# Designing a minibinder for an Agenet domain

How does a small protein grip a surface where acidic side chains sit beside aromatic rings, and where loops supply much of the foothold? That is the problem posed by our target, an Agenet domain-containing protein from flowering plants (Mesangiospermae).

Here is the target: MEFHEGDKVEVCSKQEGFLGSYYTATVVKKLDLNSFAVQYTNLVEEEDMSKLLIETVSADEVRPVPPRIKFGSGFSAFDKVDAFDNDGWWAGKVTGQRGPLYFVYFETTGDEIGYHVSRLRIHLDWANGKWVSSKNMVS

And here is our starting binder, 90 residues long: MTRAERLAEALRREFPDRGTVVLPDGRTVPLDAEFLRSDDGRRYVGLLLSYAQRQGRLDAPAFMERFRDEFAAVFPDFDALLAEFRRRRR

Folding the sequences together gives this model.
């Protein structure tokens, strides 16, 4: 899938502090074969917080926005999810539910955080032009 | 002390409950200079700082500036790492 100006995408940073995160952006333009200028939906310029951040990202850090998948009953233990936190999505795994909160485990640091279902989505990988789930429920 | 040893000490002081790390393969290793020099160690520290920033428990850019020399010795592209934390903090 080729990306063009105006396309909504997610940036999947390869930086050590942000592996497993997905930040929504809009393609501003293709800069060359291997890079895009993108404008983030939620991140702002350091020197002017009234301006959305525009930065160059490599093409292999960009994916489409995943489809919305509806679950009637919420999430189960061991479901792979993304949790919306700090203006981006963070991949983890559901370990349980207590009241209105689903607890999500982040395996690299061993941390577990509770989120309302409204901050969760099914985790999907973008591979070979297709969405892939641990549940084999998408295309 | 090496710069990596000083960084390990600073991290253990900042995160006193993280003196040992459980790797994805189940092994338990100390948070020490040897670990920090590995790809797994750098990944762990980056995500630990990001976790602490998300929880509002640490100004990660300020901590990274305070220990700039130590981080630069461990992270090959430290300026890029710091810049990304600054962009994501706000």
């Amino acid at each position: 899938m080729e990306f063009h100006e105006g396309d909504k995408v997610e940036v999947c940073s390869k930086q050590e502090g942000f592996l497993g995160s997905y930040y929504t952006a809009t393609v501003v333009k293709k800069l060359d074969l291997n890079s895009f200028a993108v404008q983030y939906t939620n991140l702002v310029e350091e020197e002017d917080m009234s301006k959305l951040l525009i930065e160059t990202v490599s093409a292999d850090e960009v994916r489409p926005v995943p489809p919305r998948i509806k679950f009637g009953s919420g999430f189960s233990a061991f479901d792979k999810v993304d949790a919306f936190d700090n203006d981006g999505w963070w991949a983890g795994k559901v370990t349980g539910q207590r009241g209105p909160l689903y607890f999500v485990y982040f395996e690299t640091t061993g941390d577990e955080i509770g989120y309302h279902v409204s901050r969760l989505r099914i985790h999907l990988d973008w591979a070979n032009g297709k969405w892939v789930s641990s549940k084999n429920m998408v295309s | 002390m090496t710069r990596a040893e000083r960084l390990a000490e600073a991290l253990r002081r900042e995160f006193p409950d993280r003196g040992t790390v459980v790797l994805p393969d189940g092994r338990t290793v100390p948070l020490d200079a040897e670990f920090l020099r590995s790809d797994d160690g750098r990944r762990y520290v980056g995500l630990l700082l990001s976790y602490a920033q998300r929880q509002g428990r640490l100004d990660a850019p300020a901590f990274m500036e305070r220990f700039r020399d130590e981080f630069a010795a461990v992270f090959p592209d430290f300026d890029a790492l710091l810049a990304e934390f600054r962009r994501r903090r706000r």

Every structure and every effect on binding that we discuss is computed by a predictive model, not measured.

## Round 1

We begin on binder helix 3, with asparagine in place of Ser50 and glutamine in place of Tyr51. The pair is predicted to be strongly deleterious. Ser50 hydrogen-bonds to the target's Gly17 backbone, while Tyr51 lies against target Asp111 and Ile113. The variant cannot be placed reliably, and either edit could be responsible.

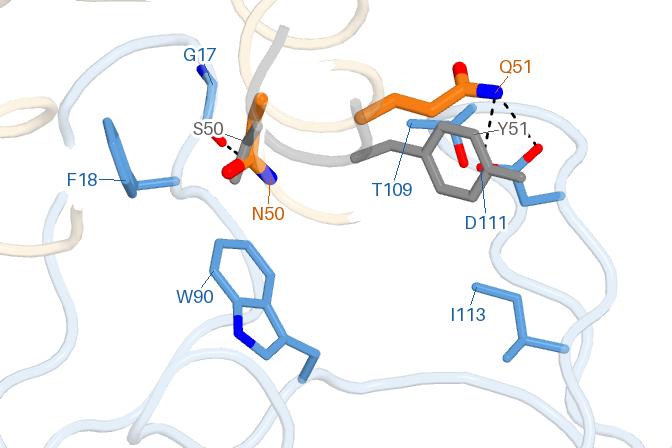
Asparagine in place of Ser50 and glutamine in place of Tyr51, with old side chains gray, new ones orange, and target residues, including Gly17, Asp111 and Ile113, blue. Each close-up shows one of several predicted models, with close polar atoms joined by dashes; the text counts only contacts that most of the models share.

## Round 2

Tyrosine in place of Gln55, also on helix 3, makes a poorer predicted binder. The glutamine only grazes target Asp85 and Ile113. With tyrosine, no convincing complex emerges, so perhaps this edge has little room for a ring.

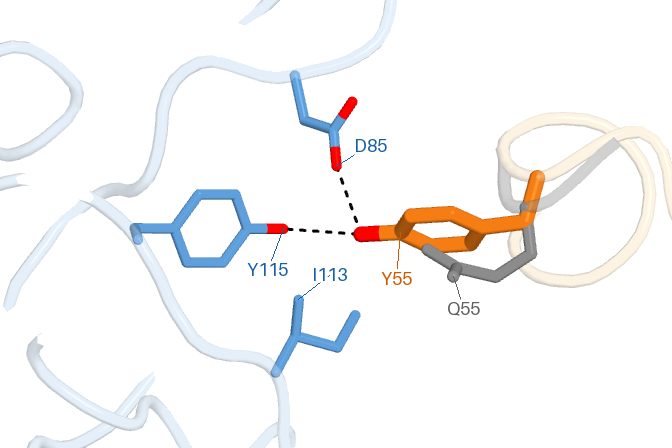
Tyrosine in place of Gln55, near target Asp85, Ile113 and Tyr115.

## Round 3

Now take proline in place of Arg54 and histidine in place of Phe75. This is a much poorer predicted binder, with no dependable pose. Arg54, on helix 3, rests against target Asp85, Asn86 and Trp90; Phe75, in a loop, meets target Glu16. Proline may disrupt the helix, but we cannot separate the two effects.

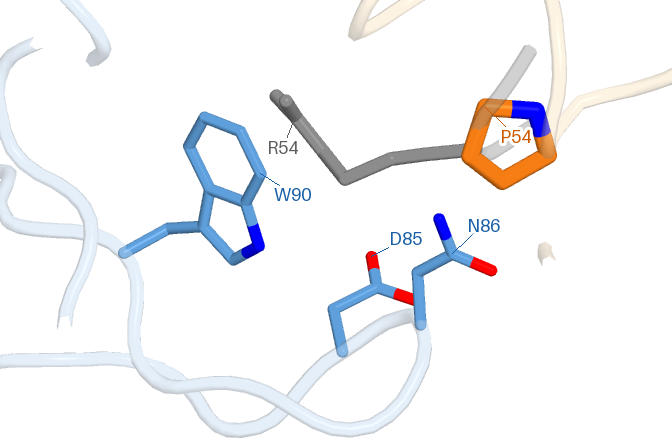
Proline in place of Arg54, overlaid on the earlier pose beside target Asp85, Asn86 and Trp90.

## Round 4

Glutamine in place of Leu47, on helix 3, is predicted to be strongly beneficial. Leucine sits against target Gly17 and Thr108. Glutamine keeps the Thr108 contact and hydrogen-bonds to the target backbone at Glu16 and Leu19. Its amide can both donate and accept hydrogen bonds, so it probably satisfies loop groups that leucine can only cover.

Elsewhere, binder Ser50 settles against target Gly17, and binder Arg89 gains a salt bridge to target Glu46. We carry this forward as the best design so far.

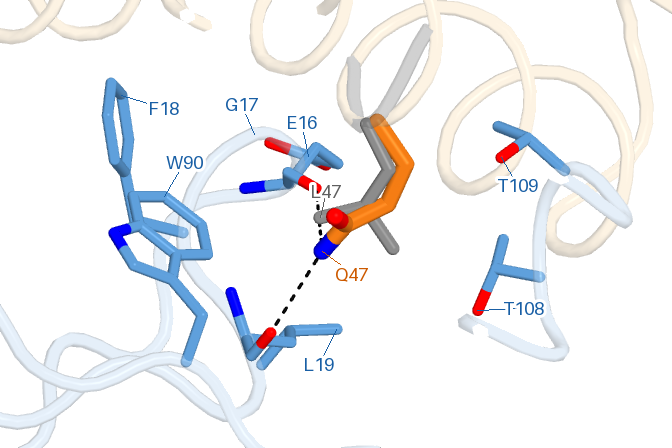
Glutamine in place of Leu47, with the target's Glu16 to Leu19 loop and Thr108.

## Round 5

With tyrosine in place of Arg43, on helix 3, we get a poorer predicted binder. Arginine leans on target Leu19; tyrosine does too, and also reaches target Glu16. Meanwhile, binder Gln47 trades its bond to target Glu16 for backbone bonds at Gly17 and Phe18. These contacts do not explain the decline.

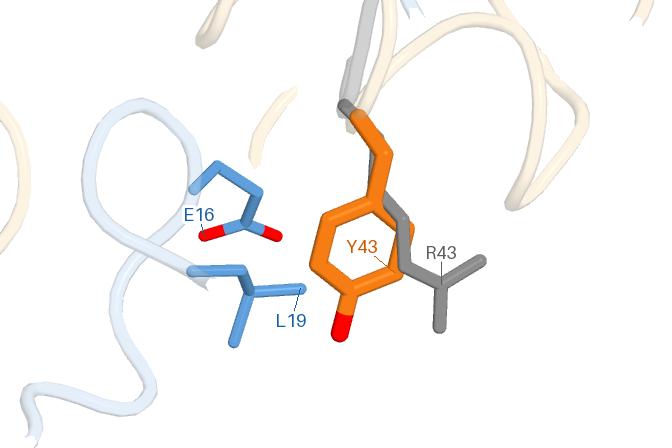
Tyrosine in place of Arg43, beside target Glu16 and Leu19.

## Round 6

On helix 5, arginine in place of Leu81 is predicted to be highly deleterious. Leucine only brushes target Gln15, Glu16 and Gly17, yet the variant has no trustworthy placement. Despite the nearby glutamate, a long, charged side chain may be hard to accommodate here.

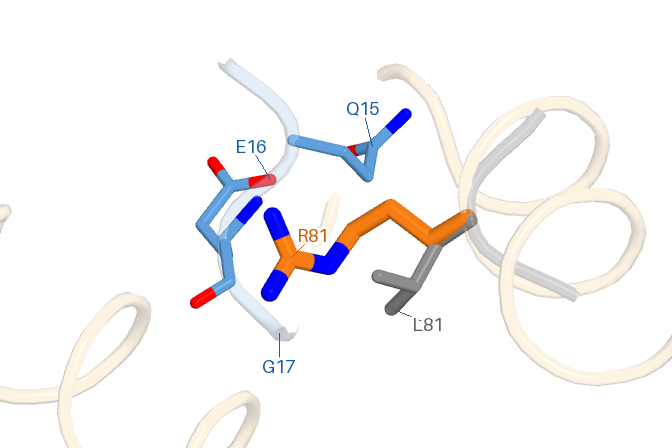
Arginine in place of Leu81, overlaid on the earlier pose near target Gln15, Glu16 and Gly17.

## Round 7

Phenylalanine in place of Leu81 is predicted to be neutral. The ring makes fuller contact with target Gln15 and Glu16, while binder Gln47 rearranges its backbone bonds and binder Arg89 loses its salt bridge. This position seems to tolerate hydrophobic bulk better than positive charge. We keep leucine.

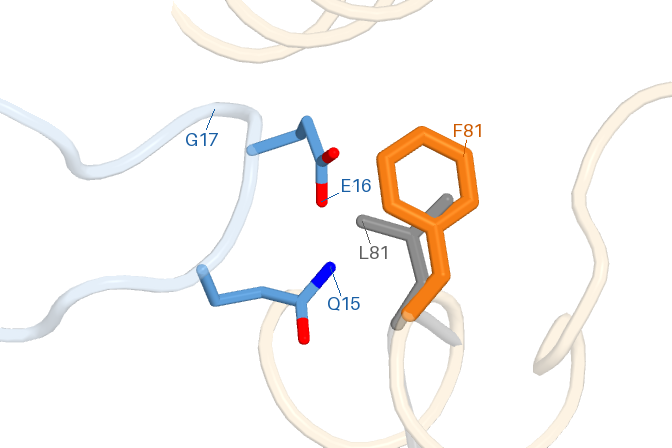
Phenylalanine in place of Leu81, near target Gln15, Glu16 and Gly17.

## Round 8

Next come arginine in place of Ser50 and glutamine in place of Tyr51, giving a far poorer predicted binder. Serine's bond to target Gly17 and tyrosine's contacts with target Asp111 and Ile113 give way to an uncertain pose. Round 1 shares the tyrosine edit, which casts suspicion on it, but neither round isolates it.

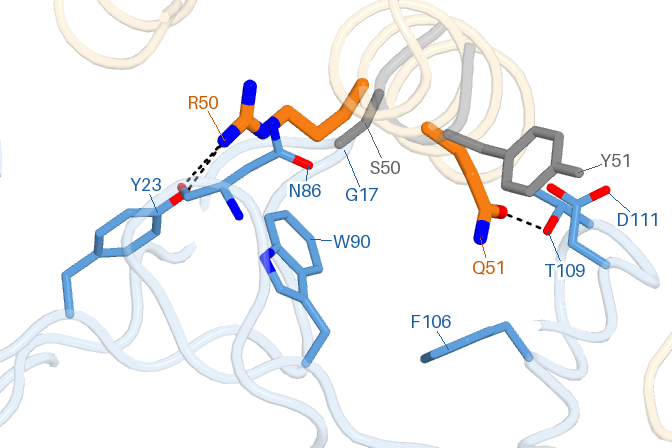
Arginine in place of Ser50 and glutamine in place of Tyr51, near target Gly17, Trp90 and Asp111.

## Round 9

Proline in place of Arg42 is predicted to be deleterious. Both residues merely skim target Glu16, but binder Gln47 switches backbone partners and binder Phe85 loses touch with target Gly17. Proline lacks a backbone amide hydrogen, so it may act by distorting helix 3.

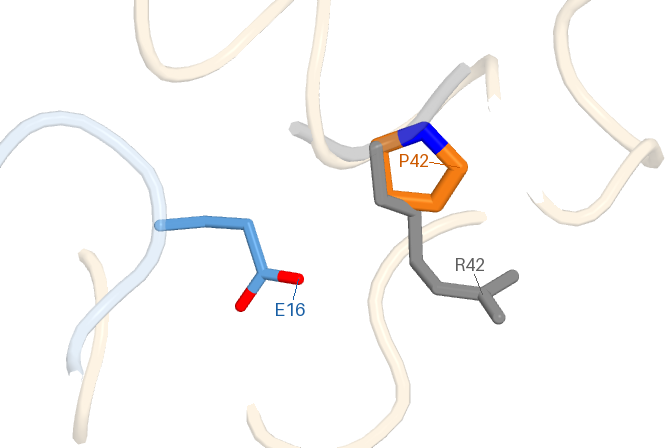
Proline in place of Arg42, beside target Glu16.

## Round 10

Glutamate in place of Asp40, together with histidine in place of Arg89, yields a better predicted binder. Position 40, on helix 3, has no lasting target contact either way, and loop position 89 gives up its salt bridge to target Glu46. Target Glu16 gains contact with binder Leu81 but loses its backbone bond to binder Gln47. The contacts offer no clear explanation, and neither edit can take the credit alone. Both join the best design so far.

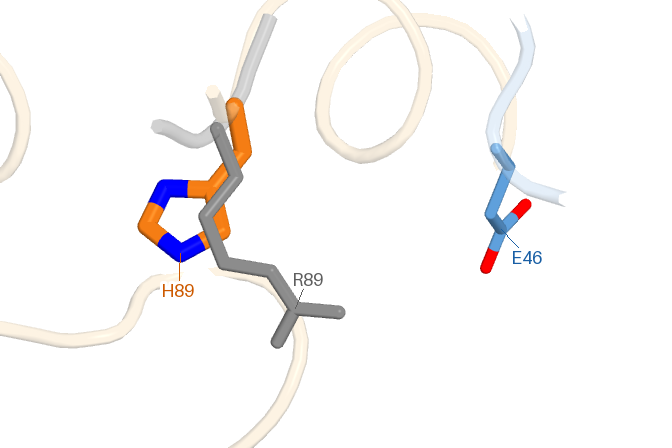
Histidine in place of Arg89, with target Glu46.

## Round 11

Methionine in place of Arg88, on helix 5, is predicted to be severely deleterious. Arginine lies against target Phe18, Tyr23 and Leu43, hydrogen-bonds to Tyr40, pairs with Glu55 and makes a backbone hydrogen bond with Asn86. With methionine, the binder finds no reliable position. Methionine can mimic arginine's greasy stem, so the flat, charged tip is probably what is missed.

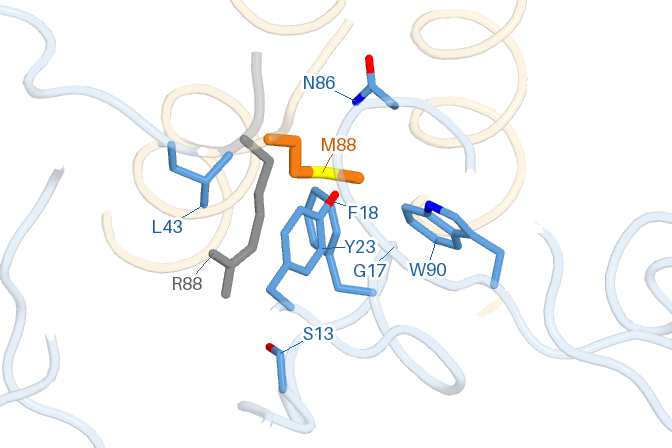
Methionine in place of Arg88, overlaid on the earlier pose among target Phe18, Tyr23, Leu43 and Asn86.

## Round 12

Valine in place of Gln47 makes a much poorer predicted binder. In the best design so far, glutamine hydrogen-bonds to the target backbone at Gly17, Phe18 and Leu19. Valine's side chain cannot, and the pose becomes doubtful. Both leucine and valine trail glutamine, which suggests that this position needs a polar group with reach.

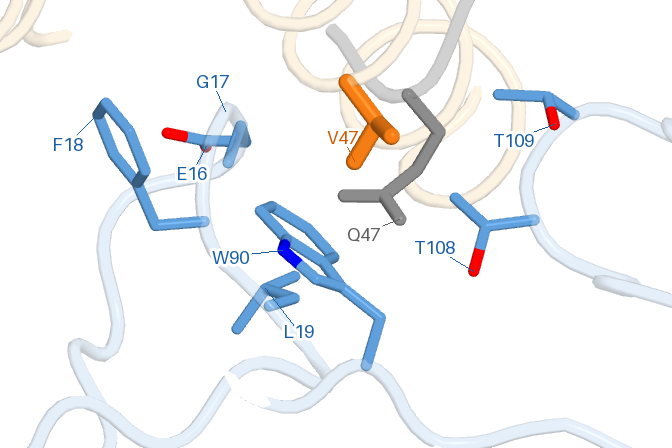
Valine in place of Gln47, with target Gly17, Phe18, Leu19 and Thr108.

## Round 13

Serine in place of Glu84, on helix 5, is predicted to be beneficial. Glutamate hydrogen-bonds to target Ser13 and touches Gln15 and Phe18; serine keeps only the Phe18 contact. Binder Gln47 now nestles against target Leu19, while binder Arg88 loses its links to target Tyr40 and Glu55, so those appear dispensable. Shedding bulk or negative charge may suit this acidic surface. We carry the serine forward.

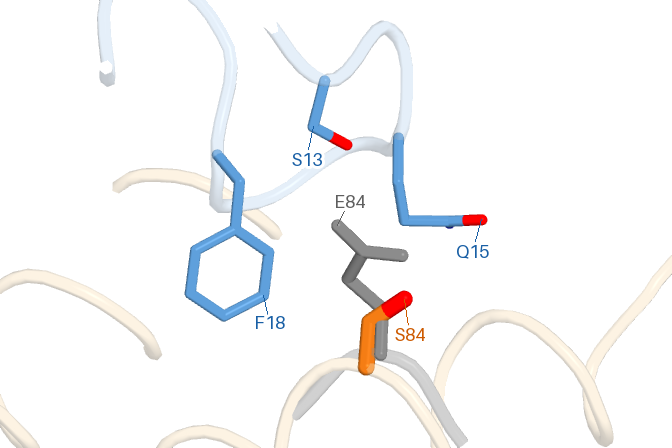
Serine in place of Glu84, beside target Ser13, Gln15 and Phe18.

## Round 14

Methionine in place of Ser50 leaves us with a poorer predicted binder. It spreads across target Gly17, Phe18 and Trp90, and binder Arg54 gains a salt bridge to target Asp85 and a hydrogen bond to Tyr115. But serine's bond to the Gly17 backbone is gone. A small hydrogen-bonding residue seems to be worth more here than the added contacts.

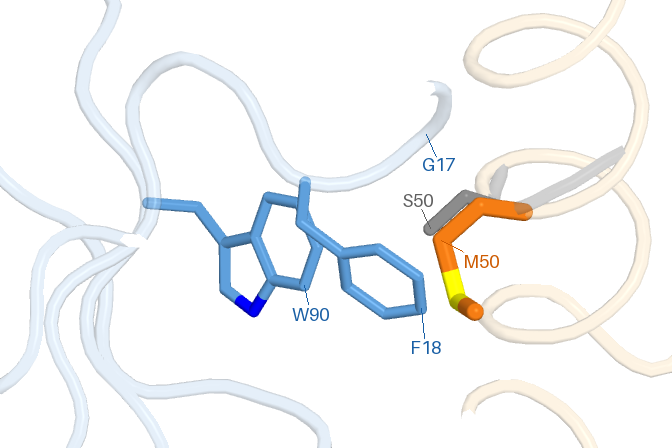
Methionine in place of Ser50, with target Gly17, Phe18 and Trp90.

## Round 15

Serine in place of Gly46, on helix 3, is predicted to be strongly deleterious. Glycine scarcely meets target Glu16 and Gly17, whereas serine hydrogen-bonds to both. However, the binder shifts: its Arg18 loses a bond to the target's Thr109 backbone, and its Gln47 and Phe75 no longer rest on target Leu19 and Glu16, respectively. Glycine probably leaves room that the target loop needs.

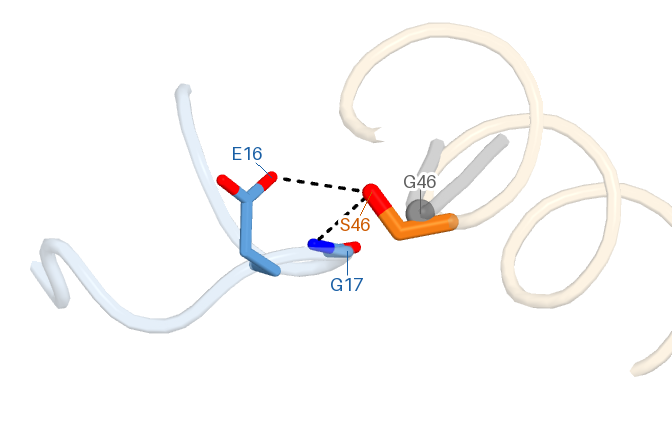
Serine in place of Gly46, beside target Glu16 and Gly17.

## Round 16

Lysine in place of Arg86, on helix 5, is predicted to be neutral. Arginine forms a salt bridge with target Glu46, which lysine hardly reaches, so that pairing seems to contribute little. Arginine stays.

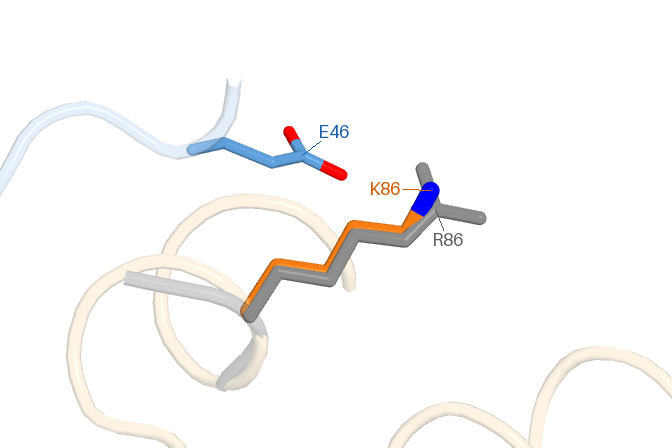
Lysine in place of Arg86, near target Glu46.

## What this target wants

The overall best design comes from round 13 and carries Glu40, Gln47, Ser84 and His89. It is a far better predicted binder than the start, with a confidently modelled interface.

Here is its sequence: MTRAERLAEALRREFPDRGTVVLPDGRTVPLDAEFLRSDEGRRYVGQLLSYAQRQGRLDAPAFMERFRDEFAAVFPDFDALLASFRRRHR

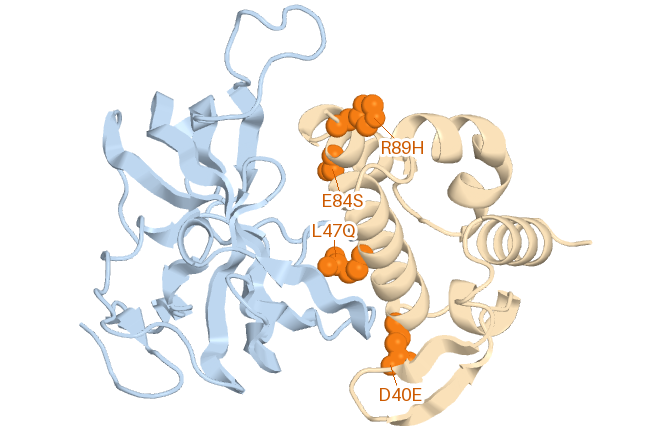
The whole final complex, with the target pale blue, the binder pale orange, and side chains that differ from the start as orange spheres.

Above all, the predictions favor hydrogen bonds to the backbone of the target's Gly17 to Leu19 loop. On binder helix 3, that means glutamine at 47 and a small serine at 50, with glycine at 46 apparently making room. Binder Tyr51 and Arg54 cover the neighboring surface around target Ile113 and Trp90, though neither is tested alone.

On helix 5, they favor arginine at 88 against target Phe18, Tyr23 and Leu43, a hydrophobic residue at 81, and serine over glutamate at 84. Salt bridges to target Glu46 look optional.

They argue against proline in helix 3, tyrosine at 43 or 55, arginine at 81, and hydrophobic replacements at 47, 50 or 88. Against this target, added contact alone is a poor guide to better predicted binding.